Q: A glutamate on a helix of the target, a DUF4286 family protein from Alphaproteobacteria, sits among the loops of a nanobody binder. How do the two proteins meet?

Target: MKQLEHPWFLSVQMDVDPSHESLFHEVYETEHIPALLEVPGVRSVRRFRRNEELRIALGGEVQTLSFPAEPGFTALYELADPEIILGSQWAKAVEAGRWSSLVRPFTSNRRHTIHSTVSWKTKS

Starting nanobody: QVQLQESGGGTVQPGGSLKLSCSAAPELYSRLAFMGWFRQAPGQEREFVAGIVLFTSRTYYADSVKGRFTISRDNAMNAVYLQMNSVKAEDTAVYYCAAARVLDGLREAGYYDYWGQGTQVTVSS

Backbone model:
């Protein structure tokens, strides 16, 4: 049986000025993510938009939760090793294309967190 | 400009212990990927001794010092330390602290951007 290599996840969250949201998605998808995916050990990237409201059953009843201070967008990078983000290939890829000049200045509320896999459970 | 400052060198008997310290300028330390120690004996090339990745705290050692030397860090002091135990005559060298902004080749001197002035360690009986 092959021993599984547990991935690490880098979560990169931010808000974007509504006037630049279309450019934000365009550059992210066509330039930024493709460059980062070329870095050895970057396995996948997924991007998310946060719903402003969440309704969820907690403690035996439905609750309505809202966290307006949280960033609206998340990119989740699956990494083979957390030290990848310290390398020159990562550093170059992050700055490639139009991201640094035309997108980054219009973003705010940035949060970067790194996560190791504690457990991985799936329905079989 | 002094970006890295070593201290702790001196004379030690074979089998003894010595602790080297290296502090980075405050504005530099938070931008470093890793720090390490190299050494150079007369007539020899500078060789890797030990290194530490400042994010993960993973440590790396030259085979010649494994089990005898320990590298550690102190973020509050912007510093790394090299604890040298069970020292041998062949450990006699100038020890250089080094630091790098990116983690490309921690064992190779060419990947380090900043160097200390060096501190002499002499193992004599």
């Amino acid at each position: 049986m092959k021993q599984l290599e547990h991935p690490w996840f880098l979560s990169v969250q931010m808000d974007v000025d509504p006037s630049h949201e279309s450019l934000f998605h365009e550059v992210y998808e066509t330039e930024h993510i493709p460059a980062l995916l070329e870095v050895p050990g970057v396995r996948s990237v997924r991007r998310f938009r946060r719903n402003e409201e969440l309704r969820i059953a907690l403690g035996g009843e439905v609750q309505t939760l809202s966290f307006p201070a949280e960033p609206g967008f998340t990119a989740l990078y699956e990494l083979a090793d957390p030290e990848i983000i310290l390398g020159s290939q990562w550093a170059k890829a992050v700055e490639a294309g139009r991201w640094s000049s035309l997108v980054r200045p219009f973003t705010s509320n940035r949060r970067h967190t790194i996560h190791s896999t504690v457990s991985w459970k799936t329905k079989s | 400009q002094v970006q890295l400052q070593e201290s702790g060198g001196g004379t030690v008997q074979p089998g003894g212990s010595l602790k080297l310290s290296c502090s980075a300028a405050p504005e530099l330390y938070s931008r470093l990927a890793f720090m390490g120690w190299f050494r150079q004996a007369p007539g020899q090339e500078r060789e890797f001794v030990a290194g530490i990745v400042l994010f993960t705290s993973r440590t790396y050692y030259a085979d010649s010092v494994k089990g005898r030397f320990t590298i550690s860090r102190d973020n509050a002091m912007n510093a790394v330390y090299l604890q040298m135990n069970s020292v041998k005559a062949e450990d006699t060298a100038v020890y250089y602290c080094a630091a790098a902004r990116v983690l490309d080749g921690l064992r190779e001197a060419g990947y380090y951007d900043y160097w200390g002035q060096g501190t002499q360690v002499t193992v004599s009986s």

A: All structures and binding effects here are computed, not measured. Numbering is sequential along each chain, not an antibody scheme. That glutamate, Glu83, meets the binder's CDR2 and CDR3 loops, while the target's nearby Leu86 touches all three CDRs. Asp81 adds negative charge to the site, Pro82, Ile85 and Ile114 offer nonpolar surface, and Gly87 and Ser88 lie against CDR3.

Q: The first trial puts tyrosine in place of the binder's Phe55, in CDR2, which rests on the target's Pro82, Ile85, Leu86 and Ile114. True or false: relative to the starting design, this would favor binding.

A: False; it is predicted to disfavor binding strongly. No reliable bound arrangement emerges. The added hydroxyl may be hard to accommodate against this nonpolar patch. The starting design remains the running best.

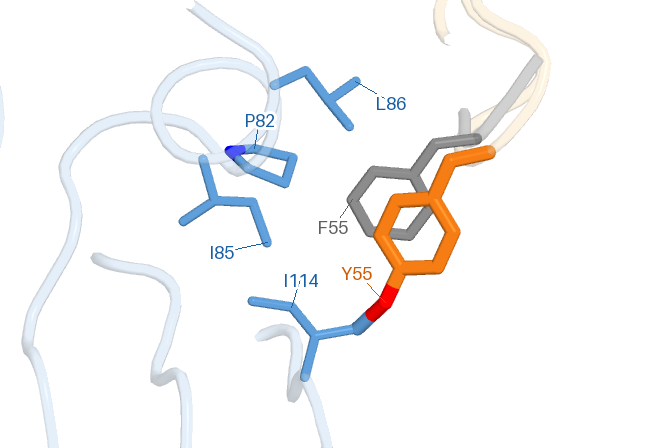
Tyrosine (orange) in place of Phe55 (gray), with the target's Pro82, Ile85, Leu86 and Ile114 in blue. Only one of the repeated predictions is pictured each time, with dashes for its possible hydrogen bonds; the text goes by what most predictions agree on, which may be fewer bonds.

Q: In CDR3, Val102 lies against the target's Gly87 and Ser88. Would you expect asparagine in its place to destabilise the complex?

A: Yes, the complex is likely destabilised, and greatly. The binder can no longer be placed with confidence. Asparagine is similar in size, but its amide probably gives up water here without finding a partner.

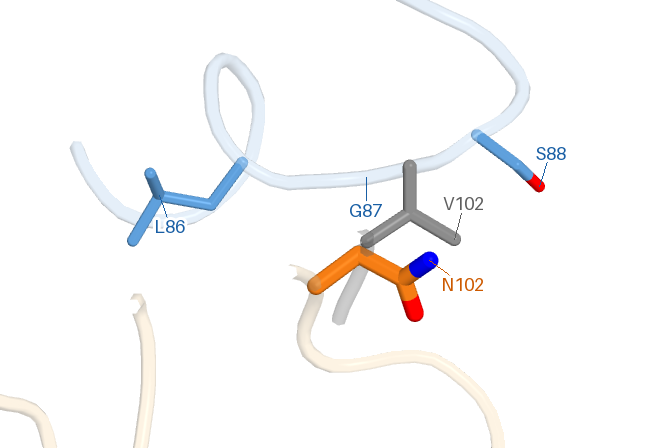
Asparagine in place of Val102, beside the target's Leu86, Gly87 and Ser88.

Q: Leu103, also in CDR3, touches the target's Glu83 and Leu86, and its backbone hydrogen-bonds to that of Leu86. Is a variant with asparagine there going to bind worse?

A: Yes, worse, by prediction, and its position on the target becomes uncertain. Asparagine could make the same backbone bond, so the loss probably lies in leucine's side-chain packing.

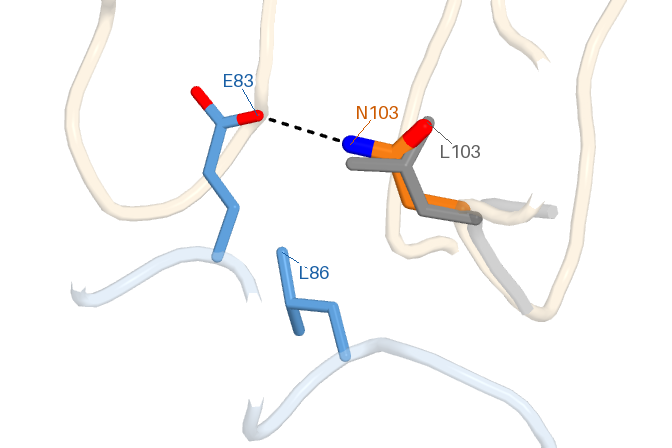
Asparagine in place of Leu103, with the target's Glu83 and Leu86.

Q: Asp104 of CDR3 sits against the target's Ser88, hydrogen-bonding to its side chain and backbone. Tighter or looser binding with leucine in place of Asp104?

A: Much looser, as modelled, with no dependable docking. Leucine's side chain cannot accept hydrogen bonds, which plausibly releases the hold on Ser88.

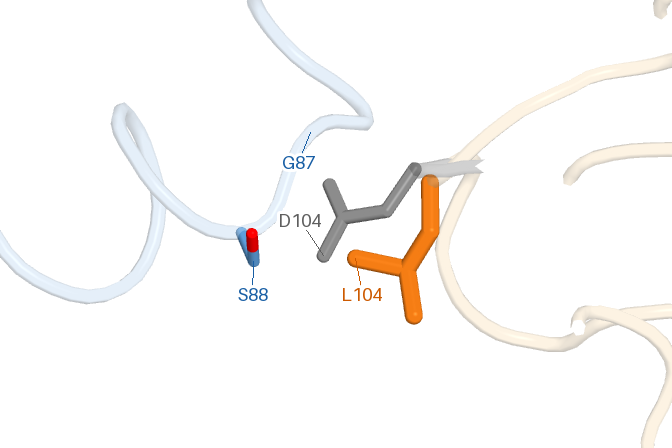
Leucine in place of Asp104, near the target's Gly87 and Ser88.

Q: Val53 of CDR2 leans on the target's Glu83. Is tyrosine in its place harmful or helpful to the complex?

A: Very harmful, the prediction says. There is no trustworthy structure to inspect, but a large ring may not fit where the compact valine sits.

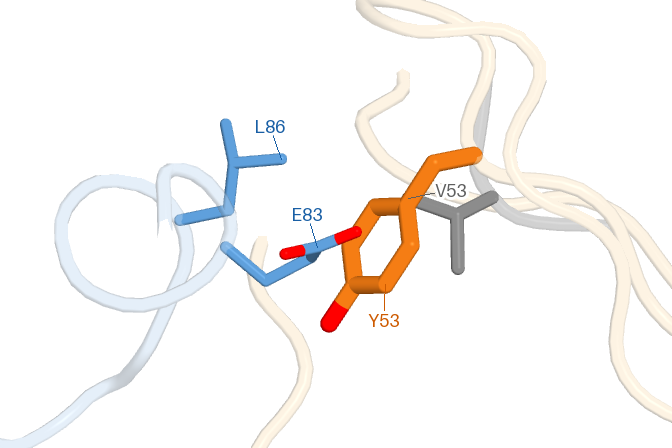
Tyrosine in place of Val53, with the target's Glu83 and Leu86.

Q: Verdict on isoleucine in place of Phe55, which covers the target's nonpolar patch, together with serine in place of Asp104, which bonds to its Ser88?

A: Highly detrimental to predicted binding, leaving no clear binding mode. Isoleucine lacks the ring's broad face, and serine lacks aspartate's reach and charge. Either or both could be responsible.

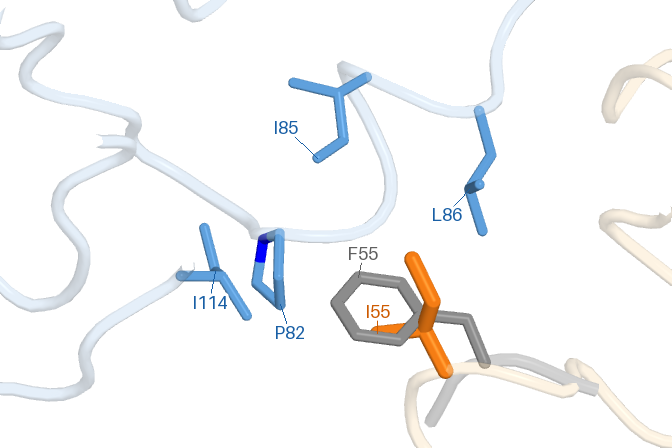
Isoleucine in place of Phe55, with the target's Pro82, Ile85, Leu86 and Ile114.

Q: Ala33 of CDR1 touches the target's Leu86. True or false: relative to the running best, asparagine in its place would favor binding.

A: False; it is expected to disfavor binding sharply. The binder finds no convincing placement, perhaps because a larger, polar group is a poor neighbour for that leucine.

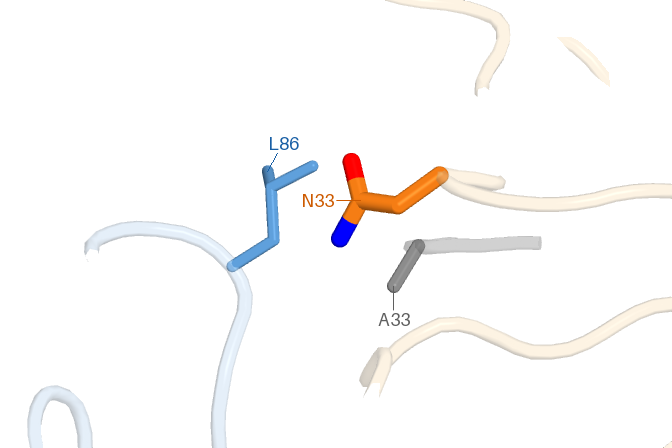
Asparagine in place of Ala33, beside the target's Leu86.

Q: Thr56 of CDR2 rests on the target's Glu83 and hydrogen-bonds to it. Would you expect isoleucine in its place to destabilise the complex?

A: No, the complex is likely stabilised, and this becomes the running best. Ile56 only grazes the target's Pro82 and Glu83, while the binder's Tyr60 now settles against Glu83. The threonine's hydrogen bond seems dispensable, and the gain may come from a small shift in how CDR2 sits.

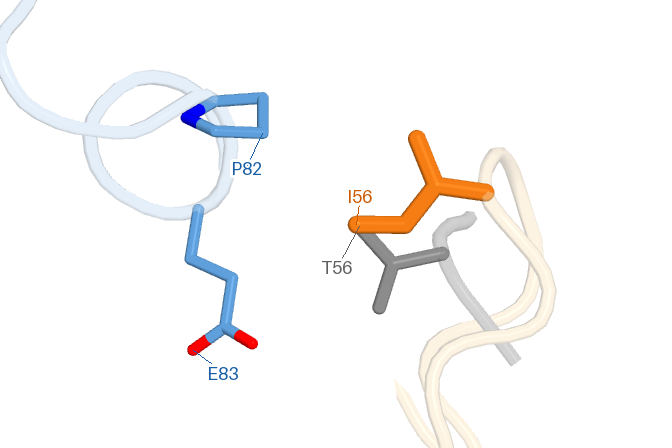
Isoleucine in place of Thr56, with the target's Pro82 and Glu83.

Q: With Ile56 kept, a trial puts valine in place of Ala33, beside the target's Leu86, and tryptophan in place of Phe55, on the nonpolar patch. Is this variant going to bind worse?

A: Yes, predicted binding is worse, so neither is kept. Val33 still touches Leu86, but Trp55 makes no lasting contact, and the binder's Val53 leaves the target's Glu83. Tryptophan may be too bulky for the patch, though neither substitution is tested alone.

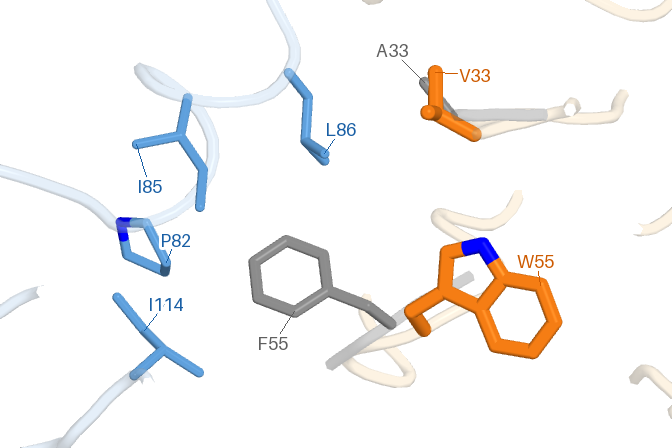
Tryptophan in place of Phe55 and valine in place of Ala33, with the target's Pro82, Ile85, Leu86 and Ile114.

Q: In CDR3, neither Ala100 nor Glu108 consistently touches the target. Tighter or looser binding with glycine in place of Ala100 and lysine in place of Glu108?

A: Tighter, as computed, and both join the running best. Neither new residue holds a contact with the target. The binder's Val102 regains its starting contact with the target's Gly87, and Tyr60 stops leaning on Glu83. These shifts do not explain the gain. Loop flexibility or overall charge might, but neither substitution can be credited separately.

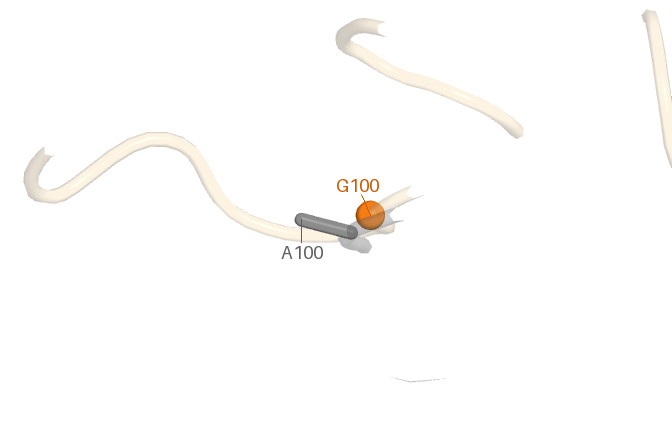
Glycine in place of Ala100, with no target residue close enough to be drawn.

Q: Is histidine in place of Val53, the CDR2 residue against the target's Glu83, harmful or helpful to the complex?

A: Severely harmful in the prediction, and the bound geometry is unresolved. Histidine and tyrosine fare alike here, suggesting too little room for a ring.

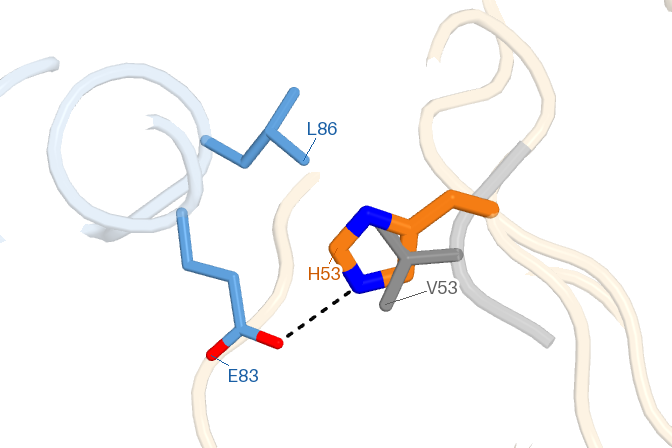
Histidine in place of Val53, near the target's Glu83 and Leu86.

Q: Verdict on isoleucine in place of Val102, which lies on the target's Gly87 and Ser88?

A: Beneficial to predicted binding, and it is carried forward. Ile102 touches the same residues, and its extra carbon may cover them more fully. Taken with the asparagine result, this suggests a preference for nonpolar packing.

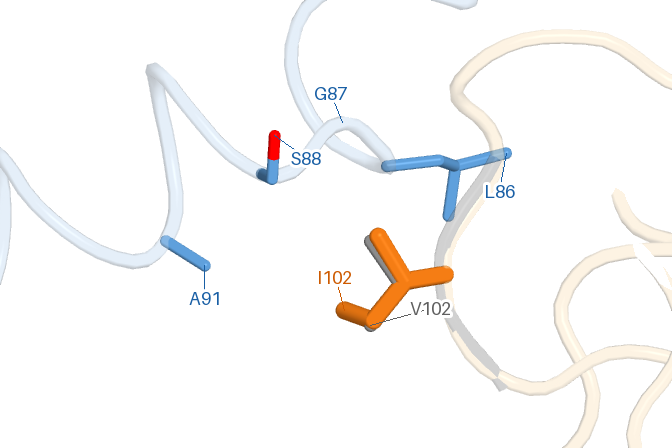
Isoleucine in place of Val102, with the target's Leu86, Gly87, Ser88 and Ala91.

Q: The binder's Leu103 spans the target's Glu83 and Leu86. True or false: relative to the running best, valine in its place would favor binding.

A: False; it is predicted to disfavor binding heavily. Val103 keeps both the backbone bond and the packing with Leu86 but no longer reaches Glu83. As asparagine also loses ground, leucine's length and nonpolar shape probably both matter.

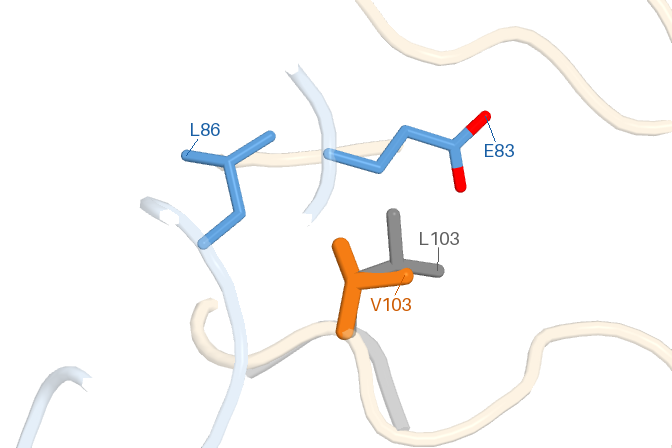
Valine in place of Leu103, beside the target's Glu83 and Leu86.

Q: In the running best, Tyr60 of CDR2 now hydrogen-bonds to the target's Glu83, and Asp104 still holds its Ser88. Would you expect asparagine in place of Tyr60 plus isoleucine in place of Asp104 to destabilise the complex?

A: Yes, it is likely much less stable, and no credible docking remains. The earlier leucine trial suggests that losing Asp104 could suffice, but this pair does not separate the effects.

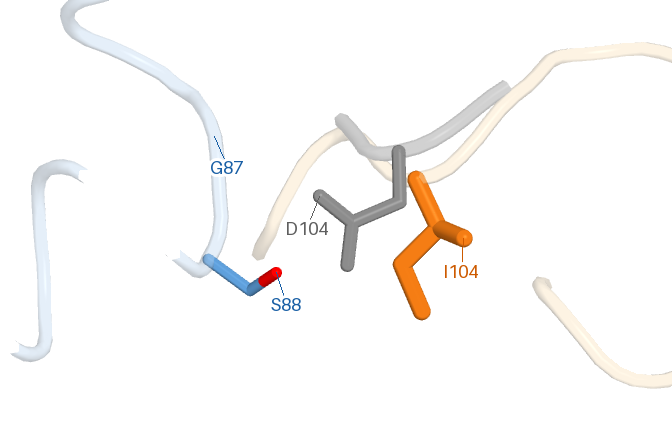
Isoleucine in place of Asp104, with the target's Gly87 and Ser88.

Q: Is a variant with only arginine in place of Tyr60, that hydrogen-bond partner of the target's Glu83, going to bind worse?

A: Yes, it is expected to bind worse. Despite its complementary charge, Arg60 makes no persistent contact, and the binder's Ile56 loses a contact it has by now with the target's Trp8. The tyrosine ring may position its hydroxyl, and its neighbours, in a way flexible arginine cannot.

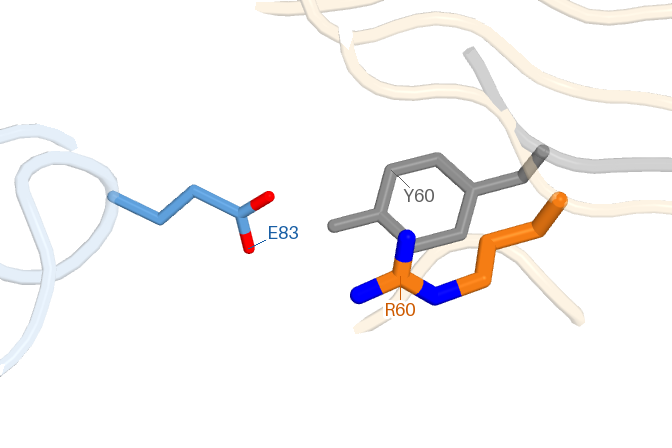
Arginine in place of Tyr60, with the target's Glu83.

Q: Arg58 of CDR2 forms salt bridges with the target's Asp81 and Glu83 and lies against Pro82 and Glu83. Is lysine in its place harmful or helpful?

A: Harmful, as modelled. Lys58 keeps the salt bridges and the packing on Glu83 but loses Pro82. Arginine's broad, flat end seems to supply a fit that charge alone does not.

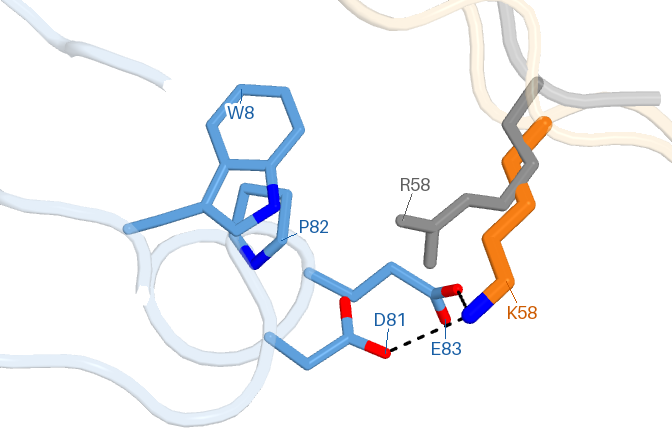
Lysine in place of Arg58, with the target's Trp8, Asp81, Pro82 and Glu83.

Q: Which design comes out best overall?

A: The one carrying Ile56, Gly100, Ile102 and Lys108. Its predicted binding is far better than the start's, though confidence in the modelled interface is only moderate.

Its sequence: QVQLQESGGGTVQPGGSLKLSCSAAPELYSRLAFMGWFRQAPGQEREFVAGIVLFISRTYYADSVKGRFTISRDNAMNAVYLQMNSVKAEDTAVYYCAAGRILDGLRKAGYYDYWGQGTQVTVSS

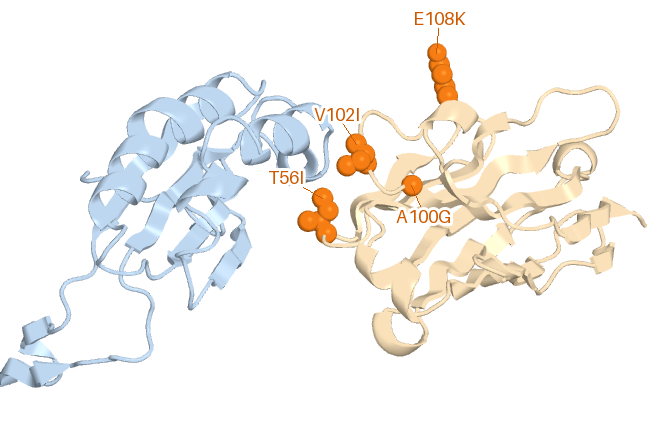
The whole final complex, with the target pale blue, the binder pale orange and the side chains that differ from the start as orange spheres.

Q: What does this target want from a binder?

A: The predictions favor closely fitted nonpolar side chains around the target's Leu86: phenylalanine at binder position 55, leucine at 103 and a small residue such as alanine at 33. Around the target's Glu83 they favor compact valine at 53, tyrosine at 60 and arginine at 58, which also pairs with Asp81. Isoleucine suits position 56, against the target's Trp8 and Pro82, and position 102, against Gly87 and Ser88. Aspartate at 104 supplies the hydrogen bonds to Ser88. Away from the interface, the binder's Gly100 and Lys108 are supported only as a pair.

The predictions argue against rings at 53, asparagine at 33, 102 or 103, and nonpolar residues at 104. Even conservative substitutions lower predicted binding: tyrosine at 55, lysine at 58 and valine at 103.